A nanobody against the glycine cleavage system H protein

The site on this target, the glycine cleavage system H protein from Nitrospirota, poses a problem of mixed chemistry. Nonpolar side chains lie among charged ones on a surface of strands, loops and a little helix, and a binder must bury the first kind without stranding the second away from water. Every structure and every verdict on binding here is computed, not measured.

Target: MFPDTFLYTKDHEWVNVDDGGGCIVGVSQFAQESLGDIVYVEFPAVGAKVHRGDEIGELESTKATSPIYSPVNGTILRINDQLIARPDLVNNDPYGEGWIVSIMLETQEELDQLMDAKAYEAFVRGEGDD

Starting nanobody: QVQLQESGGGLVAAGGSLRLSCAASGNTFDILLMGWYRQAPGKERELVASILSDGRTNYADSVKGRFTISRDNAKNTVYLAMASLKPEDTAVYYCAAISSSSDSYSPSPTLTYDYWGQGTQVTVSS

Co-folded model of the target and the binder:
Amino acid sequence: MFPDTFLYTKDHEWVNVDDGGGCIVGVSQFAQESLGDIVYVEFPAVGAKVHRGDEIGELESTKATSPIYSPVNGTILRINDQLIARPDLVNNDPYGEGWIVSIMLETQEELDQLMDAKAYEAFVRGEGDD
Amino acid sequence: QVQLQESGGGLVAAGGSLRLSCAASGNTFDILLMGWYRQAPGKERELVASILSDGRTNYADSVKGRFTISRDNAKNTVYLAMASLKPEDTAVYYCAAISSSSDSYSPSPTLTYDYWGQGTQVTVSS
Repeated sequence: MFPDTFLYTKDHEWVNVDDGGGCIVGVSQFAQESLGDIVYVEFPAVGAKVHRGDEIGELESTKATSPIYSPVNGTILRINDQLIARPDLVNNDPYGEGWIVSIMLETQEELDQLMDAKAYEAFVRGEGDD
Repeated sequence: QVQLQESGGGLVAAGGSLRLSCAASGNTFDILLMGWYRQAPGKERELVASILSDGRTNYADSVKGRFTISRDNAKNTVYLAMASLKPEDTAVYYCAAISSSSDSYSPSPTLTYDYWGQGTQVTVSS
């Protein structure tokens, strides 16, 4: 299940945009299931300027290491430092306490490049018959 | 610890202008983002404008083209120049700030601000 109010990338990051012009970023249910048990999260520096598609961190699982890519242009405002002690929150609550970073958006128009939940669900299923 | 002090509110006729100021004091070296929010009676607090330490800005759609946010880093002060004011701009305006500190933790996925001012009333008469 993918929250209807979130936006998504092809790299399986989700974005939850708030009223303040910022957004919260994490990885989807599909991503955390594909990676397996997360044991370490590498974070970007708070205050870093990022561009869409930049590698901003990493998830390390028992099976693999996967980059986290910025879904937007902006500035890193916060990291979820709870994940230092509890990286399993990425698996257990990917859309809640498993959030990874917050970003102040550079412009609102860049959100137009992201998928809504219906588009992302179709993308994940691989249902491209049309 | 950061303290935020708003000023410049008041009563103004529709079509008029006001300039709000918010002075930050205390440990201001870590302030990454400052912004203005407003809350009308019976409504939720909403973003008006924000500005990053490097000068990048963001505006609510309802104020684009009428309001300008600016920042004087030497004075640790943010300003909101409000023009073409409408009765629906009537609200208490709050200054808010985010520190670059990584120690803050939020159990909610919504973005939260570290510091808030006490607010300044803007009233636009029709």

Residues are numbered sequentially along each chain, not by an antibody scheme. All mutations are in the binder, which begins with no reliable predicted pose.

1. In the prediction, p.Arg56Lys renders the binder stickier toward the target and is carried forward. A pose now emerges, with Lys56 of CDR2 lying against target Glu106. A flexible, positive side chain suits an acidic neighbor, but arginine is positive too, and without an earlier pose to compare, the advantage of lysine is unexplained.

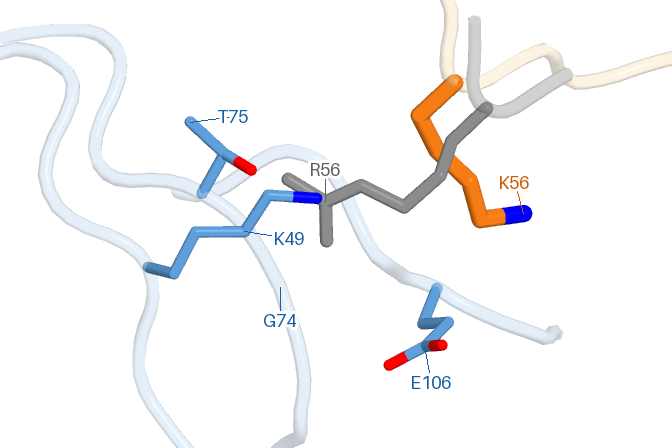
The p.Arg56Lys site with target Lys49, Thr75 and Glu106; in all close-ups the old side chain is gray, the new one orange and the target's residues blue. These views use one predicted model apiece and draw its polar contacts as dashes; the discussion ignores those that don't recur across predictions.

2. In this model, p.Leu33Val + p.Pro109Met appears to leave the binder worse at binding, and both are dropped. No dependable pose remains. Leu33 in CDR1 had covered target Leu77 and Met104, while Pro109 in CDR3 sat against target Phe6, Trp14 and Ile24, its backbone hydrogen-bonded to Asn16. Valine shortens one nonpolar contact and methionine replaces a rigid ring at the other, so either could be responsible.

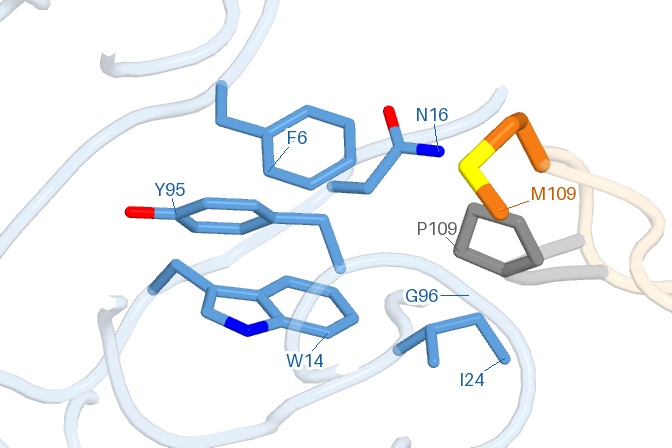
The p.Pro109Met site with target Phe6, Trp14, Asn16 and Ile24.

3. For p.Met34Val + p.Ser108Arg + p.Thr112Glu, the predicted verdict is an improved binder, and all three join the best design so far. Position 34 in CDR1 has no lasting target contact either way. In CDR3, Arg108 only grazes target Trp99, as serine did, and Glu112 keeps threonine's backbone hydrogen bond to target Arg78. An acid near that arginine may help, but the unchanged contacts do not explain the gain.

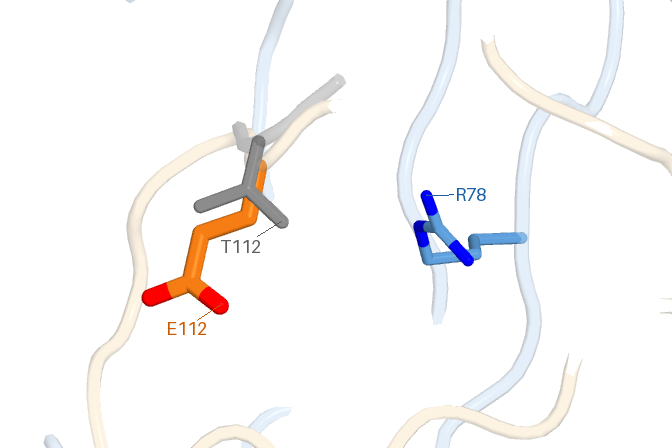
The p.Thr112Glu site with target Arg78.

4. Under p.Leu52Asn + p.Ser106Pro, the interface is expected to become much weaker, and neither is kept. The model no longer places the binder with confidence. Leu52 in CDR2 had rested on target Met104, a poor partner for a polar amide. Ser106 in CDR3 had made a backbone hydrogen bond to target Trp99, and proline, which lacks an amide hydrogen and restricts the backbone, could disturb it.

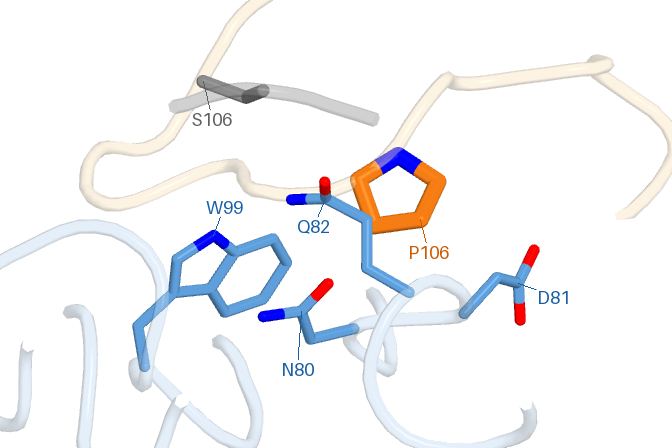
The p.Ser106Pro site laid onto the earlier design's pose, with target Asp81, Gln82 and Trp99.

5. The computed result for p.Asn58Gln + p.Pro109Leu is weaker binding, so the pair is set aside. In CDR2, Gln58 trades asparagine's hydrogen bond to the backbone of target Gly20 for one to that of Leu105, and lies against Met104. Leu109 merely brushes target Asn16 and Ile24, giving up proline's backbone bond and its seat on Phe6, Trp14 and Gly96. Both replacements of Pro109 accompany setbacks, which suggests that the compact ring matters, though neither is tested alone.

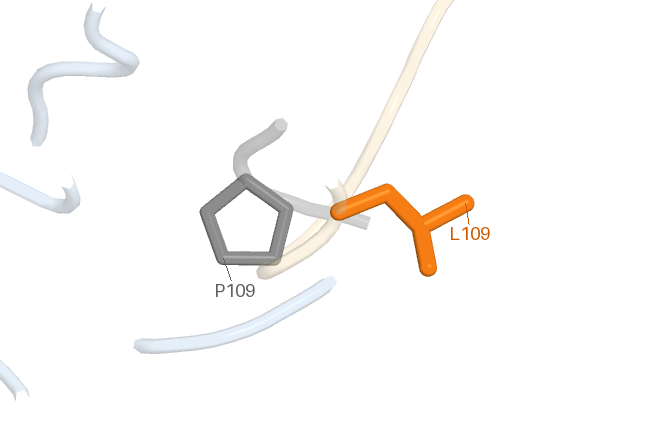
The p.Pro109Leu site, with the old binder laid onto the new pose and no target residue near enough to draw.

6. It seems that p.Arg108Trp + p.Tyr113Glu, placed in the best design so far, is strongly unfavorable to predicted binding, and it is discarded. Trp108 finds new partners, hydrogen-bonding to target Asp18 and lying across Gly22, Cys23 and Leu77, while Glu113 loses tyrosine's faint touch on target Arg78. Meanwhile binder Leu33 leaves target Met104, and Pro109 leaves Phe6 and Trp14. The bulky indole may gain its contacts by pulling CDR3 out of register.

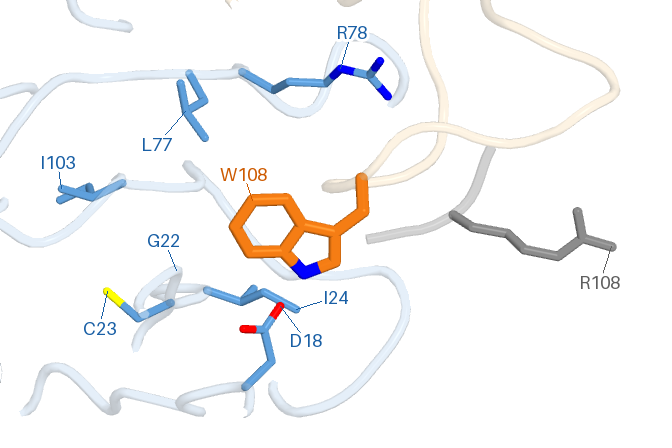
The p.Arg108Trp site, with the old binder laid onto the new pose, showing target Asp18, Gly22, Cys23 and Leu77.

7. As modelled, p.Leu33Phe + p.Asn58Asp + p.Ser100Tyr renders the binder far less sticky, and none is retained. With no trustworthy pose, the causes are conjecture. Phenylalanine may crowd target Leu77 and Met104, and tyrosine adds bulk in CDR3 where serine just reached target Val46. Aspartate loses the amide that could donate a hydrogen bond to the Gly20 backbone, and brings negative charge to an already acidic target loop.

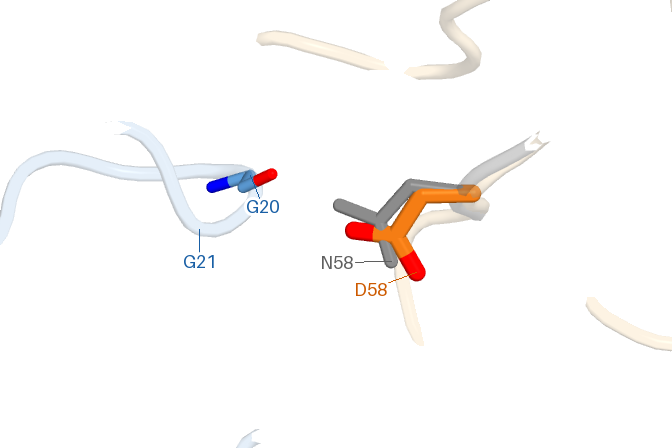
The p.Asn58Asp site laid onto the earlier design's pose, with target Gly20 and Gly21.

8. In this model, p.Leu32Ile appears to leave the binder worse at binding, so leucine stays. Leu32 in CDR1 spans target Gly47 and Leu77, whereas isoleucine holds only Leu77, and binder Ser100 settles against target Val46. These side chains are equally large and similarly nonpolar, so the likely issue is shape, with the branch nearer the backbone fitting less well.

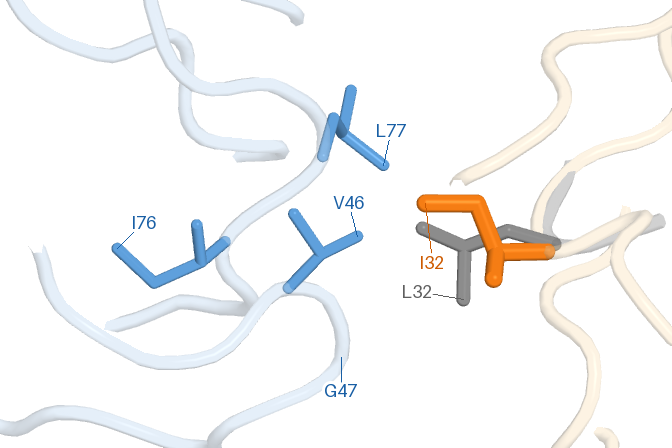
The p.Leu32Ile site with target Val46, Gly47 and Leu77.

9. For p.Ser102Gly + p.Pro107Ala, the predicted verdict is an equivalent binder, and the best design so far stands. In CDR3, Gly102 makes a backbone hydrogen bond to target Arg78, which serine only skimmed, while Ala107 loosens proline's contact with target Glu97. Binder Leu111 gains target Ile24, and Leu32 loses Gly47. These small changes may cancel, and evidently the Gly47 contact is not indispensable.

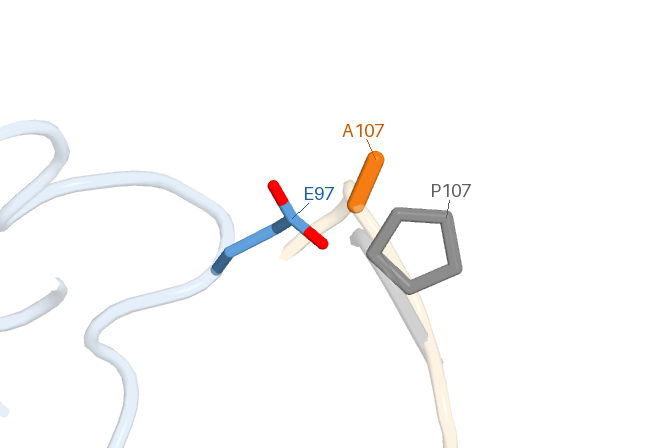
The p.Pro107Ala site with target Glu97.

10. Under p.Ser99Met + p.Tyr105His + p.Leu111Trp, all in CDR3, the interface is expected to become much weaker, and the set is dropped. Met99 loses serine's light contact with target Arg78, and His105 only grazes Asp81 and Gln82, where tyrosine lay firmly on Gln82. Trp111 keeps target Leu77 and spreads onto Asp18, Gly22, Cys23 and Met104, but binder Leu33 loses Leu77 and Pro109 shifts from Phe6 and Trp14 to Trp99. As in variant 6, a tryptophan here seems to displace existing contacts.

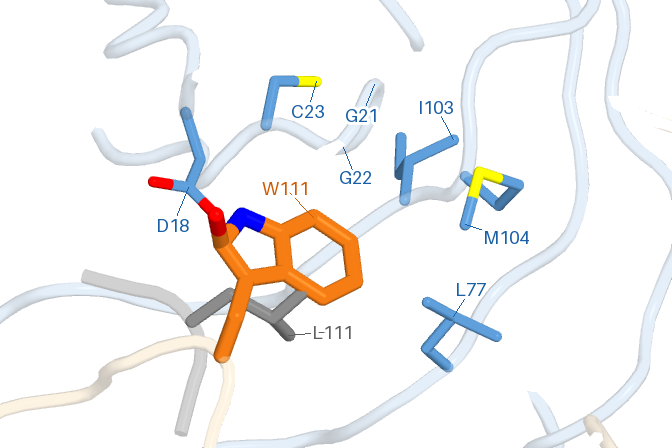
The p.Leu111Trp site with target Asp18, Gly22, Cys23, Leu77 and Met104.

11. The computed result for p.Asp54Asn is weaker binding, so aspartate stays. Asp54 in CDR2 forms a salt bridge with target Lys49, while the neutral amide makes only a glancing contact with Thr75. Binder Leu32 also slips off target Gly47. Because the swap removes charge with little change in shape, it argues that the salt bridge matters. Neither a new contact between binder Leu111 and target Asp18 nor the separation of binder Asp103 from like-charged target Asp81 compensates.

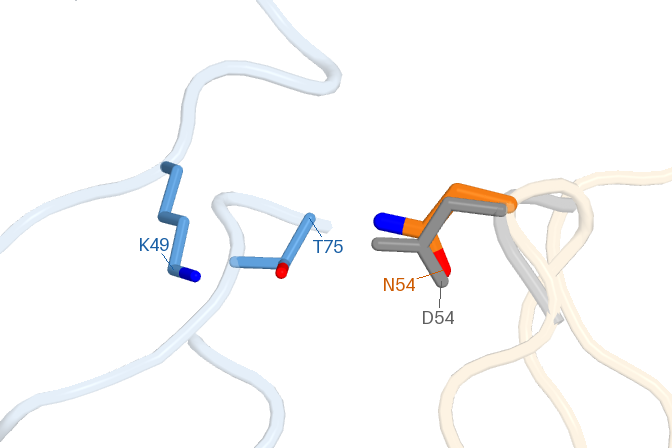
The p.Asp54Asn site with target Lys49 and Thr75.

12. It seems that p.Asn58Ile + p.Ser99Ala + p.Asp114Glu is strongly unfavorable to predicted binding, and none is carried forward. The pose becomes uncertain. Isoleucine cannot repeat asparagine's side-chain hydrogen bond to target Gly20, and alanine removes a hydroxyl that was only loosely near target Arg78. Asp114 in CDR3 had formed a salt bridge with that arginine; glutamate keeps the charge but may place it too far out. The three effects cannot be separated.

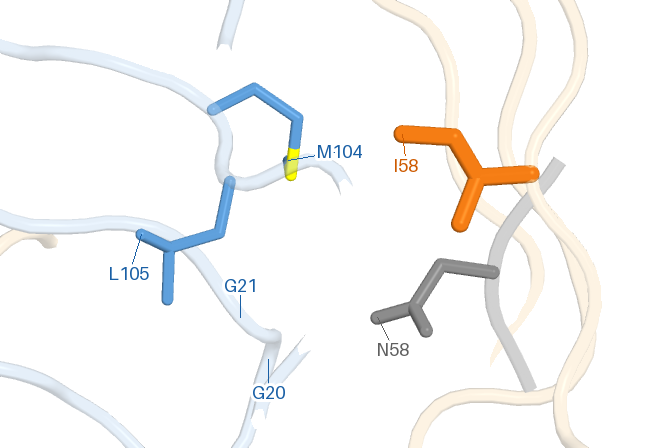
The p.Asn58Ile site with target Gly20, Gly21, Met104 and Leu105.

13. In the prediction, p.Leu33Ile + p.Ser100Thr renders the binder far less sticky, and both are left behind. Ile33 keeps target Met104 but loses Leu77, while Thr100 sits more closely on target Val46 than serine did. CDR3 shifts as well: Pro109 exchanges target Phe6 and Trp14 for Trp99, and Leu111 picks up Asp18 and Gly22. Valine, phenylalanine and isoleucine at position 33 have each fared poorly, always alongside other mutations, hinting that leucine's particular shape is preferred.

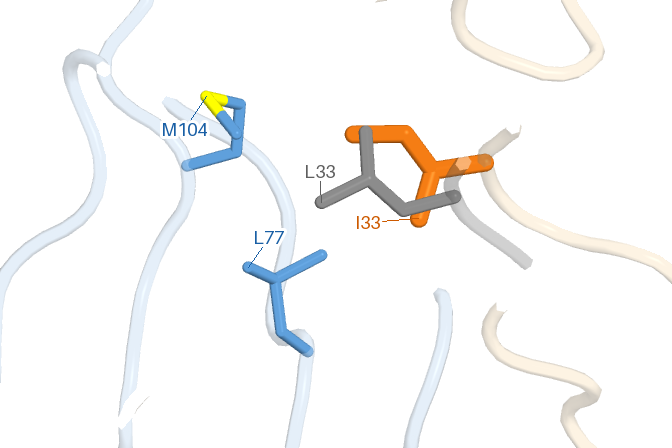
The p.Leu33Ile site with target Leu77 and Met104.

14. In this model, p.Ser106Arg + p.Arg108Gly + p.Tyr113Phe appears to leave the binder much worse at binding, and all are discarded. Arg106 preserves the backbone hydrogen bond to target Trp99 but puts positive charge beside target Arg78, a plausible repulsion. Gly108 and Phe113 remain marginal contacts, though glycine may loosen the loop. CDR2 also suffers, with Leu52 losing target Met104 and Asn58 its bond to Gly20.

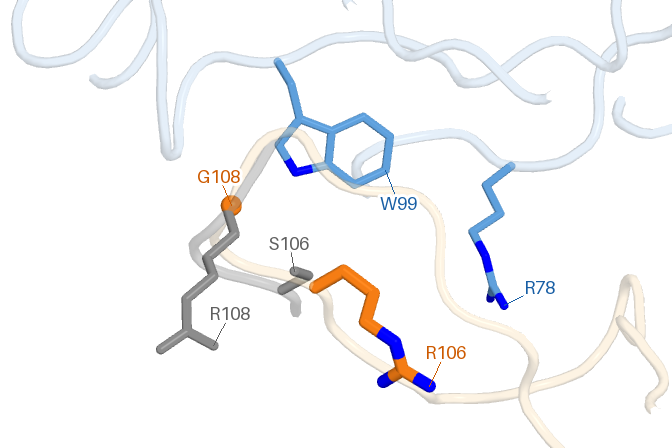
The p.Ser106Arg and p.Arg108Gly sites with target Arg78 and Trp99.

15. For p.Ser102Val + p.Pro107Arg, the predicted verdict is a greatly improved binder, and both enter the best design so far. Val102 only skims target Arg78, like serine. Arg107 lies against target Glu97, as proline did, and adds a salt bridge. Binder Asp103 and Tyr105 now close onto target Asp81, and Ser104 makes a backbone-to-backbone hydrogen bond with it. The charge pair is an attractive explanation, especially as alanine at 107 came with no gain, but valine may help shape the loop too.

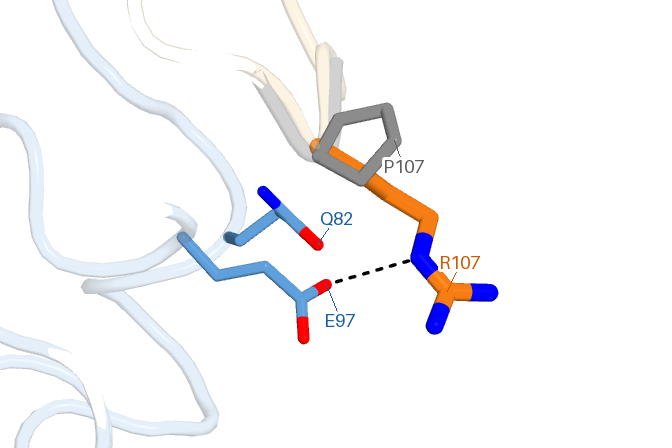
The p.Pro107Arg site with target Gln82 and Glu97.

16. Under p.Ser99Asp, the interface is expected to become neither stronger nor weaker, so serine stays. Aspartate just reaches target Arg78, as serine does, and forms no salt bridge, so its charge apparently goes unused. Elsewhere, binder Asn58 comes to rest on target Met104, and framework Glu46 approaches like-charged target Asp19, with no evident net effect.

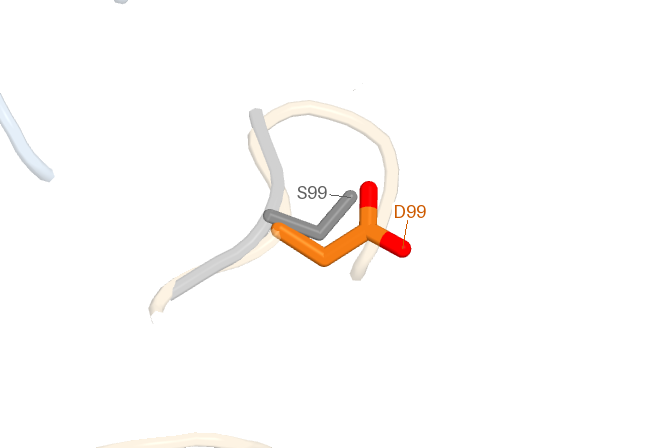
The p.Ser99Asp site, with no target residue near enough to draw.

The best design overall is variant 15, which carries p.Met34Val + p.Arg56Lys + p.Ser102Val + p.Pro107Arg + p.Ser108Arg + p.Thr112Glu. It has a confidently modelled interface and is predicted to bind far better than the start.

Final nanobody: QVQLQESGGGLVAAGGSLRLSCAASGNTFDILLVGWYRQAPGKERELVASILSDGKTNYADSVKGRFTISRDNAKNTVYLAMASLKPEDTAVYYCAAISSSVDSYSRRPTLEYDYWGQGTQVTVSS

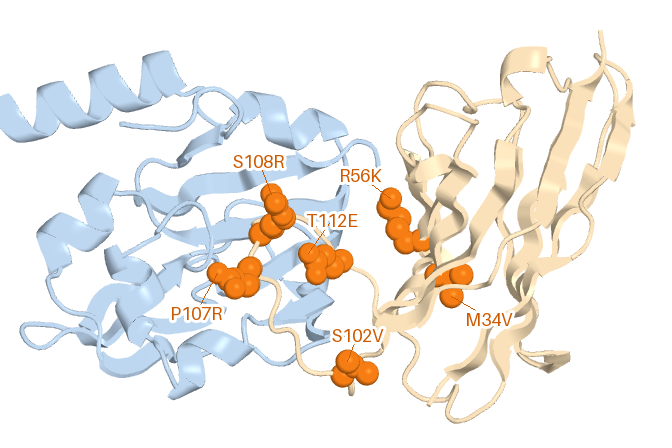
The whole final complex, with the target pale blue, the binder pale orange and the side chains that differ from the start as orange spheres.

The predictions favor a closely fitted nonpolar center. Binder leucines at 32, 33, 52 and 111 cover target Leu77 and Met104, and Pro109 sits against target Phe6 and Trp14. Around this they favor complementary charges: binder Asp54 with target Lys49, Asp114 with Arg78, Arg107 with Glu97, and Lys56 beside Glu106. Binder Asn58 lies by target Gly20, while Ser104, Ser106 and Glu112 make backbone hydrogen bonds to target Asp81, Trp99 and Arg78, respectively, with Tyr105 resting on Asp81 and Gln82.

The clearest things to avoid, because they are tested alone, are neutralizing binder Asp54 and putting isoleucine at 32. More tentatively, the predictions disfavor replacing Leu33, Asn58 or Pro109, proline or arginine at 106, and tryptophan at 108 or 111. Every modelled pose that moves Pro109 off Phe6 and Trp14 fares worse, whatever new contacts it gains.